The target is the MSP domain of Arabidopsis thaliana vesicle-associated protein 1-1: LLTVEPLDLQFPFELKKQISCSLYLTNKTDNNVAFKVKTTNPKKYCVRPNTGVVLPRSTCEVLVTMQAQKEAPSDMQCKDKFLLQGVIASPGVTAKEVTPEMFSKEAGHRVEETKLRVTYV

The starting antibody Fv, numbered sequentially along each chain: VH: QVQLVQSGAEVKKPGSSVKVSCKASGYTFSILTASWVRQAPGQGLEYLGIIIPVVGFINYNEKFKGRVTITADKSTSTAYMELSSLRSEDTAVYYCARLLGDDDDDEYGRSVWGQGTMVTVSS VL: DVVMTQSPLSLPVTLGQPASISCRSSQSLLDNDIDTYLYWFQQRPGQSPRRLIYEVSNRDSGVPDRFSGSGSGTDFTLKISRVEAEDVGVYYCMQGLQYPLTFGQGTKLEIK

Predicted starting complex, target first:
């Protein structure tokens, strides 16, 4: 449903500094596609927008901001993961109408998932 | 704050149908996604189904499939649950609810329950 | 269907003492190594249920911090650090991973 770039979120890691990385979501379909961005560490990241609707044949930018970190991992490896969920939405659906229930995999509608890696650079 | 307000109590005969309404209000927006849950007197909670109008999705618990119809009207911000071919064991309080939301500052993510609608099925 | 099993089903507690409720699911509630779809609800006598905890350990707004959730996979716990009179009611766990959504049997908490 959505093409996601990049699949590897690279943060130029610096202590005590917020660092941002952009995701680009491209809807290659003729339908509205609703999306949700999830992470294993929601307190560490601010994702804007974390839910939304991508219009047909359009691209949406999602800004991922890592909050200032007081310490670095000793091995400089990030264990955090991100997941992008996408589902076809009815015409005229707005971002405000996107609800968590839409993304249940067992709800009988198609939810496509893309896993994203995080790398400190 | 989002509120879910349900229609009033009903007394029904076996074999008839009941239709319970659930009107969403709060903030400046209406939310049509609704789950339906029932509770027989002195018993636990039982899931009936869900409607998610924004993706054109309806799901029914197989136990009730064929007797349960769930609909929504966006213009009135109201969801409906109709249970047909009523039996005495359908006597319960019926709730509409939003169950799975995150409780961030997002007004659309909150879990909320209606006040419940008592449906009594008796001969 | 995912089966949710609570214990105990009846929990008499002395005011001011801790309480603990266990919930087990018939399969893992972890999705994509990210979210675990386990929820806790409280129903006070004569009231609608309200949610206390979403996704294992996150308290809803307005829920006192004496309530905490923990667990992973198939085993989950709701704890009340110091039971108050207002905590009387029935507590339900629920899984949100698969439809139909399913609840535990409920745990009735009473002050003894």
């Amino acid at each position: 449903l959505l093409t996601v770039e990049p699949l590897d979120l690279q943060f130029p890691f610096e202590l005590k500094k917020q660092i941002s990385c952009s995701l680009y979501l491209t809807n290659k379909t003729d339908n509205n596609v609703a999306f949700k961005v999830k992470t294993t560490n929601p307190k560490k990241y601010c994702v804007r927008p974390n839910t939304g609707v991508v219009l047909p044949r359009s691209t949406c930018e999602v800004l991922v901001t890592m909050q200032a970190q007081k310490e670095a991992p000793s091995d400089m490896q990030c264990k955090d993961k991100f997941l992008l969920q996408g589902v076809i939405a009815s015409p005229g659906v707005t971002a405000k109408e996107v609800t968590p229930e839409m993304f249940s995999k067992e709800a009988g509608h198609r939810v496509e998932e893309t896993k994203l890696r995080v790398t400190y650079v | 704050q989002v509120q879910l307000v349900q229609s009033g109590a009903e007394v029904k005969k076996p074999g008839s149908s009941v239709k319970v309404s659930c009107k969403a209000s709060g903030y400046t927006f209406s939310i049509l996604t609704a789950s339906w849950v029932r509770q027989a007197p002195g018993q636990g909670l039982e899931y009936l189904g869900i409607i998610i109008p924004v993706v054109g999705f309806i799901n029914y618990n197989e136990k009730f499939k064929g007797r349960v119809t769930i609909t929504a009207d966006k213009s009135t911000s109201t969801a409906y649950m109709e249970l047909s071919s009523l039996r005495s064991e359908d006597t319960a309080v019926y709730y509409c609810a939003r169950l799975l939301g995150d409780d961030d500052d997002d007004e659309y993510g909150r879990s909320v329950w209606g006040q419940g609608t008592m449906v009594t099925v008796s001969s | 269907d995912v089966v949710m099993t609570q214990s105990p089903l009846s929990l008499p507690v002395t005011l001011g003492q801790p309480a603990s409720i266990s919930c087990r699911s018939s399969q893992s509630l972890l999705d994509n190594d990210i979210d675990t779809y386990l929820y806790w609800f409280q129903q006070r006598p004569g009231q609608s249920p309200r949610r206390l905890i979403y996704e294992v350990s996150n308290r809803d707004s307005g829920v006192p911090d004496r309530f905490s959730g923990s667990g992973s996979g198939t085993d989950f716990t709701l704890k009340i650090s110091r039971v108050e009179a207002e905590d009387v009611g029935v507590y339900y766990c629920m899984q949100g991973l698969q439809y139909p959504l399913t609840f535990g049997q409920g745990t009735k908490l009473e002050i003894k």

All structures and binding effects here come from computation, not experiment.

## Trial 1: Heavy 31

What does heavy I31->S do, given that the isoleucine has no steady target contact? The result is slightly superior by the score and becomes the running best. The serine grazes target E97 and T99, and a small polar side chain may suit these polar neighbors better.

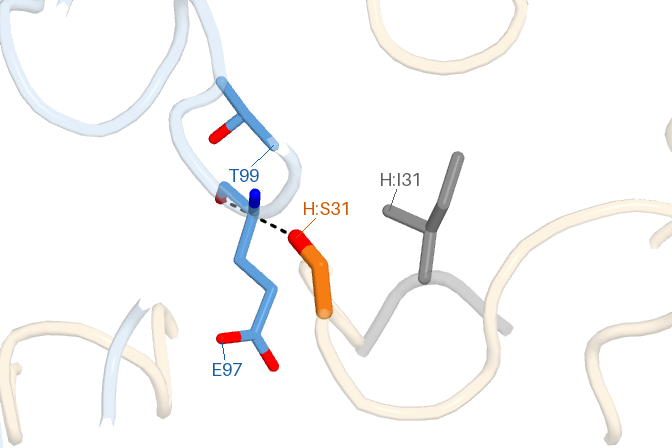
Heavy I31->S beside target E97 and T99, with the old side chain gray, the new one orange and target residues blue. In every panel, a dashed line is a polar contact in that particular model; the discussion ignores those that don't recur across predictions.

## Trial 2: Light 33 and 101

Light D33 forms a salt bridge with target K81, and light L101 rests against target E106. How does light D33->E + L101->R fare? It is probably less likely to bind, by the model. The glutamate keeps the bridge, while the arginine only skims target S104 and E106. Looser packing may matter, but either mutation could be responsible.

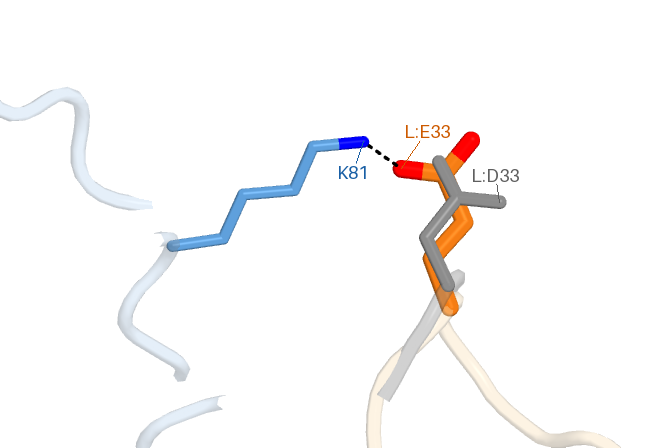
Light D33->E beside target K81.

## Trial 3: Three heavy loops

Heavy S30 hydrogen-bonds to target E97, heavy G56 brushes target S90 and R110, and heavy R98 grazes target T99 and E101. Does heavy S30->I + G56->Y + R98->H help? It is probably disfavored by the calculation. The isoleucine lies against target G92, V93 and E97, the tyrosine meets S90, and the histidine just reaches E101. Neighboring heavy residues lose backbone hydrogen bonds to target S90 and R110, which may outweigh the added packing.

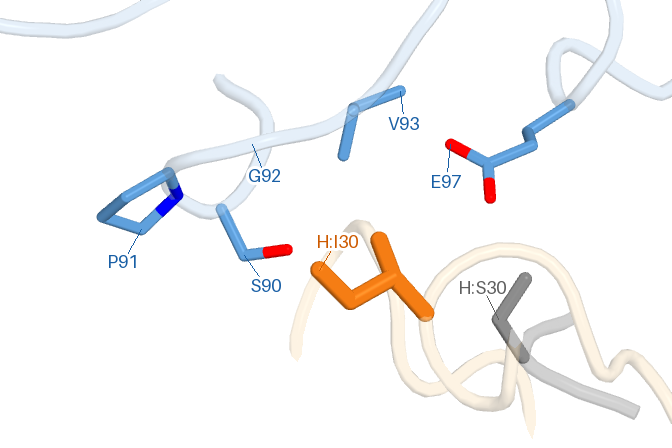
Heavy S30->I with target S90, P91, G92, V93 and E97.

## Trial 4: Heavy 29, light 31 and 101

What about heavy F29->S + light D31->H + light L101->R? The phenylalanine has no steady contact, the aspartate pairs with target K105 but sits near the like-charged E113, and the leucine touches target E106. The score is about level, so the running best stays. The histidine hydrogen-bonds to target E113, and the arginine bridges to target E101. These gains may offset the lost K105 pairing.

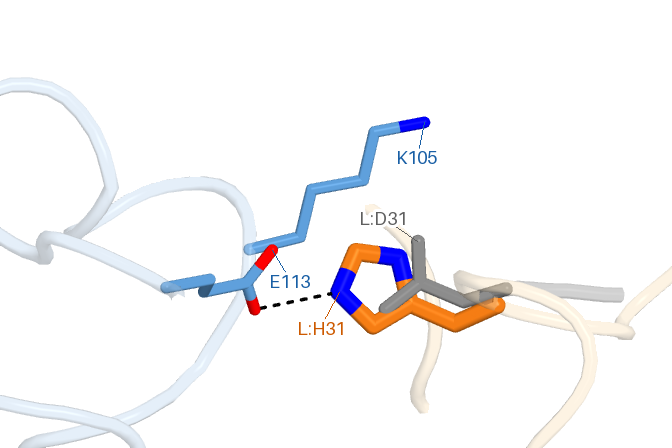
Light D31->H with target K105 and E113.

## Trial 5: Light 34

Light I34 nestles against target T40 and L83. What happens with light I34->H? The design is far less likely to bind, by the model. No reliable pose emerges, so the new contacts are unknown. A plausible reading is that this patch needs an aliphatic side chain and cannot accommodate a polar ring.

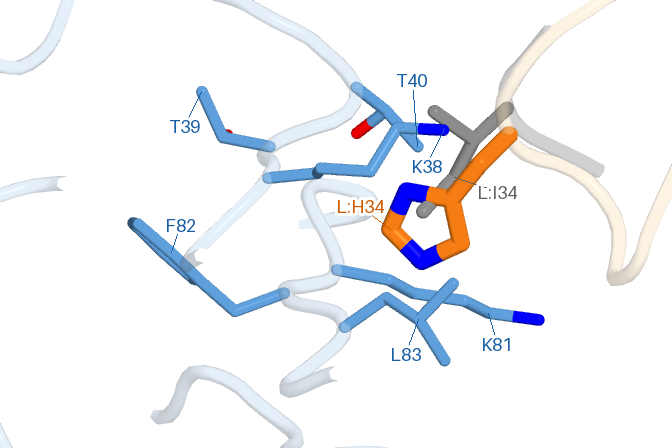
Light I34->H with target K38, T39, T40, K81, F82 and L83.

## Trial 6: Heavy 29 and 109, light 97

Heavy F29 has no lasting target contact, heavy G109 grazes target P100, and light L97 leans on target K105. Does heavy F29->L + heavy G109->R + light L97->I change anything? The calculation has no real preference, and the mutations are dropped. Neither new heavy residue holds a target contact, and the isoleucine only brushes K105, so the new side chains seem to add little.

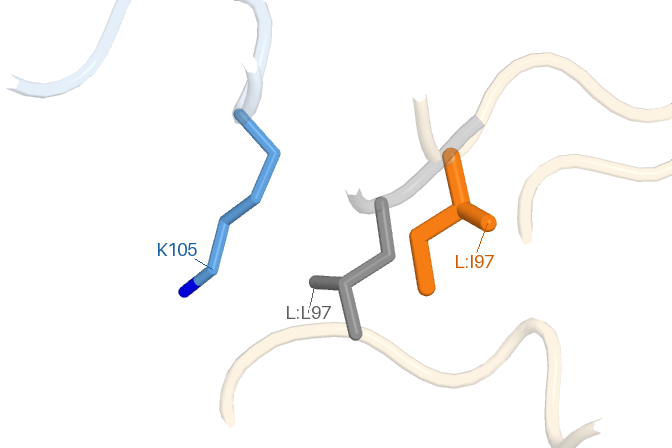
Light L97->I beside target K105.

## Trial 7: Heavy 31 and 57, light 96

Heavy F57 lies across target E106, A107 and R110. Heavy S31 skims target E97 and T99, as light G96 does target K105. Where does heavy S31->K + heavy F57->R + light G96->W lead? To a design that is inferior by the score.

The pose shifts. The arginine meets target G108 and H109, the tryptophan engages E101 and S104, and the lysine grazes K96. The added bulk may unsettle the fit, since contacts with target M102 and R110 are lost.

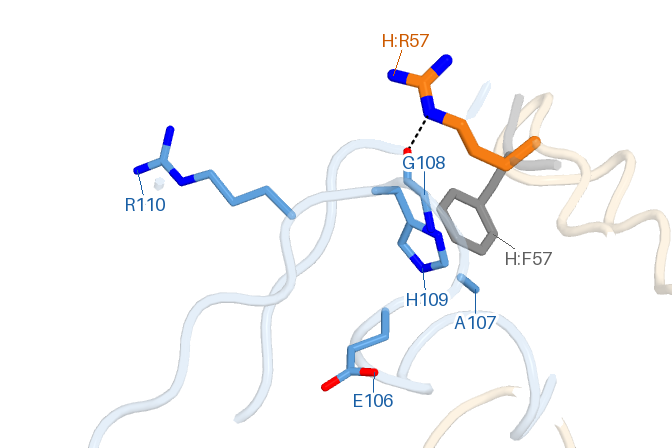
Heavy F57->R with target E106, A107, G108, H109 and R110.

## Trial 8: Heavy 55 and 102, light 99

Heavy V55 sits against target V87 and M102, its backbone hydrogen-bonded to R110. Heavy D102 pairs with target K36, and light Y99 just reaches target E106. How does heavy V55->I + heavy D102->E + light Y99->T compare? It is favored by the calculation, and all three mutations join the running best.

Both heavy residues keep their partners, the threonine settles against target E106, and heavy S35 gains a hydrogen bond to that same glutamate. A closer fit seems likely, though this trial cannot divide the credit.

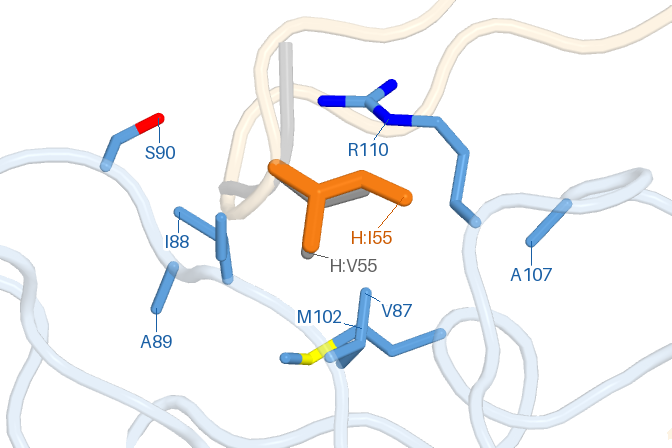
Heavy V55->I amid target V87, S90, M102, A107 and R110.

## Trial 9: Arginine at light 101

Light L101 still contacts target E106, so what does light L101->R do alone? By the score, it is inferior to the running best. The arginine forms salt bridges with target E101 and E106 and a hydrogen bond to S104. However, heavy S35 loses its bond to target E106, and heavy I52 leaves target A107. The new charge pairs may not repay that disruption.

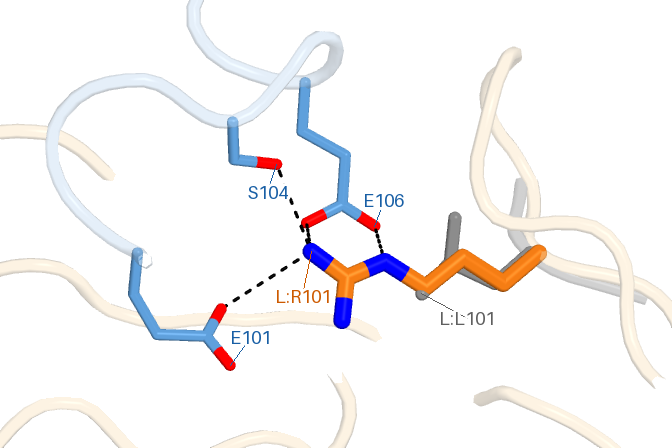
Light L101->R with target E101, S104 and E106.

## Trial 10: Heavy 33 and 108, light 101

Heavy T33 touches target E101, heavy Y108 rests on target K96 and hydrogen-bonds to its backbone, and light L101 meets target E106. What comes of heavy T33->V + heavy Y108->D + light L101->R? The calculation disfavors the set. The valine retains target E101, the aspartate scarcely reaches K96, and the arginine bonds to S104 and E106. Heavy-chain contacts with E106 again disappear, a possible cost alongside the looser hold on K96.

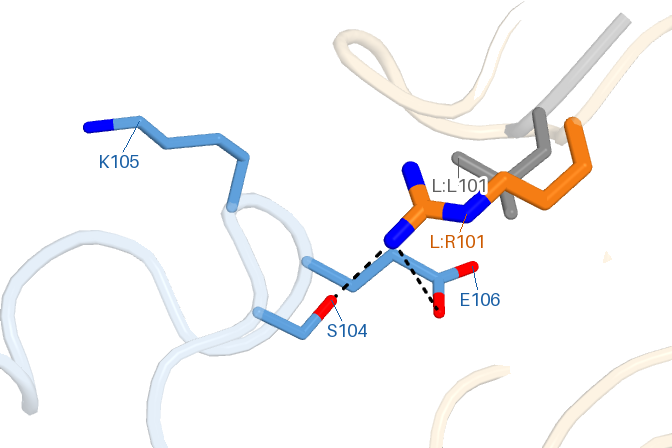
Light L101->R with target S104, K105 and E106.

## Trial 11: Tyrosine at light 101

Does light L101->Y suit the place where leucine meets target E106? By the model, this variant is less likely to bind. The tyrosine only brushes target S104, while heavy S35 and Y47 lose their hydrogen bonds to target E106. Like arginine, it may be too large to leave the surrounding contacts intact.

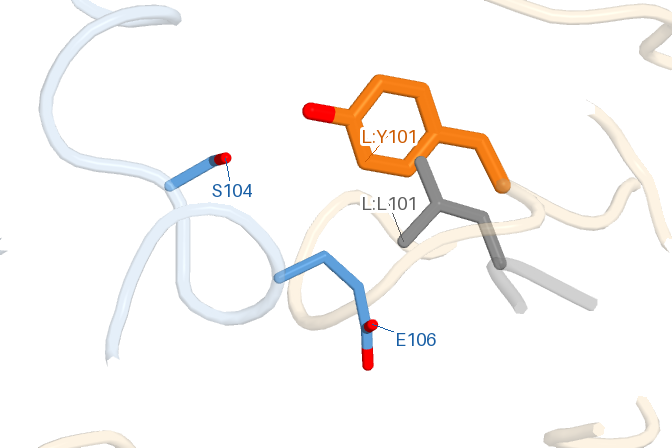
Light L101->Y beside target S104 and E106.

## Trial 12: Heavy 109 and light 97

Heavy G109 and light L97 now make only glancing contact with target P100 and K105, respectively. What does heavy G109->R + light L97->I do here? The pair is superior by the score and enters the running best.

The arginine lies against target P100 and hydrogen-bonds to the backbone of K96 and V98, while the isoleucine remains marginal. That suggests the arginine matters more, though it is not tested alone. It lacks these contacts in trial 6, where the background differs and heavy F29->L is present.

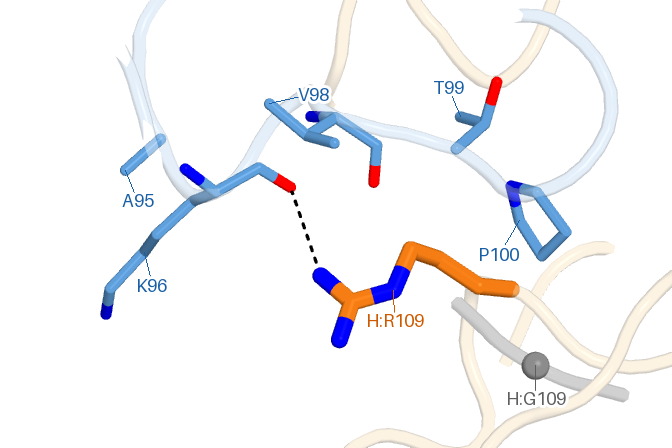
Heavy G109->R with target A95, K96, V98, T99 and P100.

## Trial 13: Heavy 52

Heavy I52 contacts target E101 and A107. Does moving its branch point with heavy I52->L matter? The design is about as likely to bind, by the model, and isoleucine stays. Leucine keeps both partners and adds target M102, but heavy I55 loses its backbone bond to target R110, perhaps an even trade.

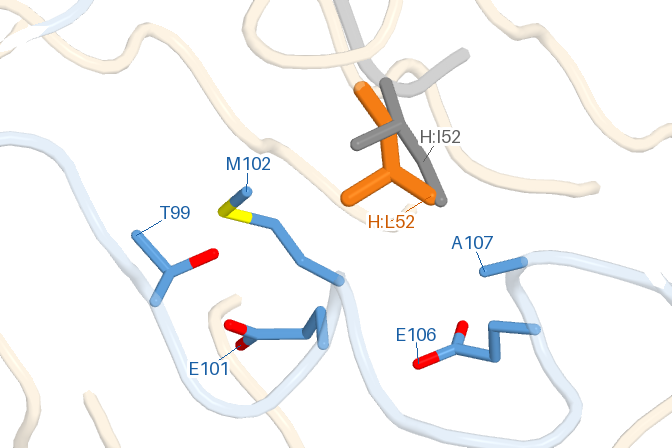
Heavy I52->L with target T99, E101, M102, E106 and A107.

## Trial 14: Heavy 55

Heavy I55 presses against target V87 and M102, with a backbone bond to R110. What happens when heavy I55->V restores the starting residue? The reversal is disfavored by the calculation, so isoleucine is retained. Valine has the same partners, and its contacts do not explain the difference. Isoleucine's extra carbon may simply fill the hydrophobic patch better.

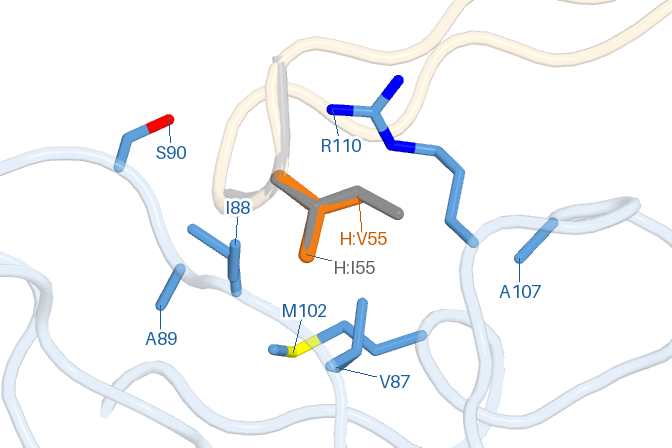
Heavy I55->V amid target V87, S90, M102, A107 and R110.

## What this target wants

The overall best carries heavy I31->S + V55->I + D102->E + G109->R and light L97->I + Y99->T. It is far superior to the start by the score, and its interface is predicted with moderate confidence.

Its sequence is: VH: QVQLVQSGAEVKKPGSSVKVSCKASGYTFSSLTASWVRQAPGQGLEYLGIIIPVIGFINYNEKFKGRVTITADKSTSTAYMELSSLRSEDTAVYYCARLLGEDDDDEYRRSVWGQGTMVTVSS VL: DVVMTQSPLSLPVTLGQPASISCRSSQSLLDNDIDTYLYWFQQRPGQSPRRLIYEVSNRDSGVPDRFSGSGSGTDFTLKISRVEAEDVGVYYCMQGIQTPLTFGQGTKLEIK

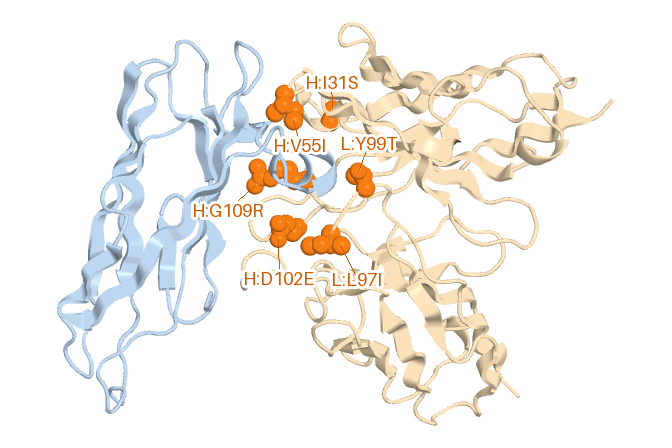
The final complex, with the target pale blue, the binder pale orange and side chains that differ from the start as orange spheres.

The predictions most clearly favor aliphatic side chains of the right size: light I34 against target T40 and L83, heavy I55 against target V87 and M102, and light L101 beside target E106. Heavy 52 accepts isoleucine or leucine.

The favored design also meets target K36 with an acid at heavy 102, and target K105, K81 and K38 with acids at light 31, 33 and 35. Combined mutations suggest, less firmly, arginine at heavy 109 for the target backbone at K96 and V98, threonine at light 99, and phenylalanine at heavy 57.

The predictions argue against histidine at light 34 and against arginine or tyrosine at light 101. They also favor preserving the hydrogen bonds from heavy S35 and Y47 to target E106, even when a mutation offers new salt bridges in exchange.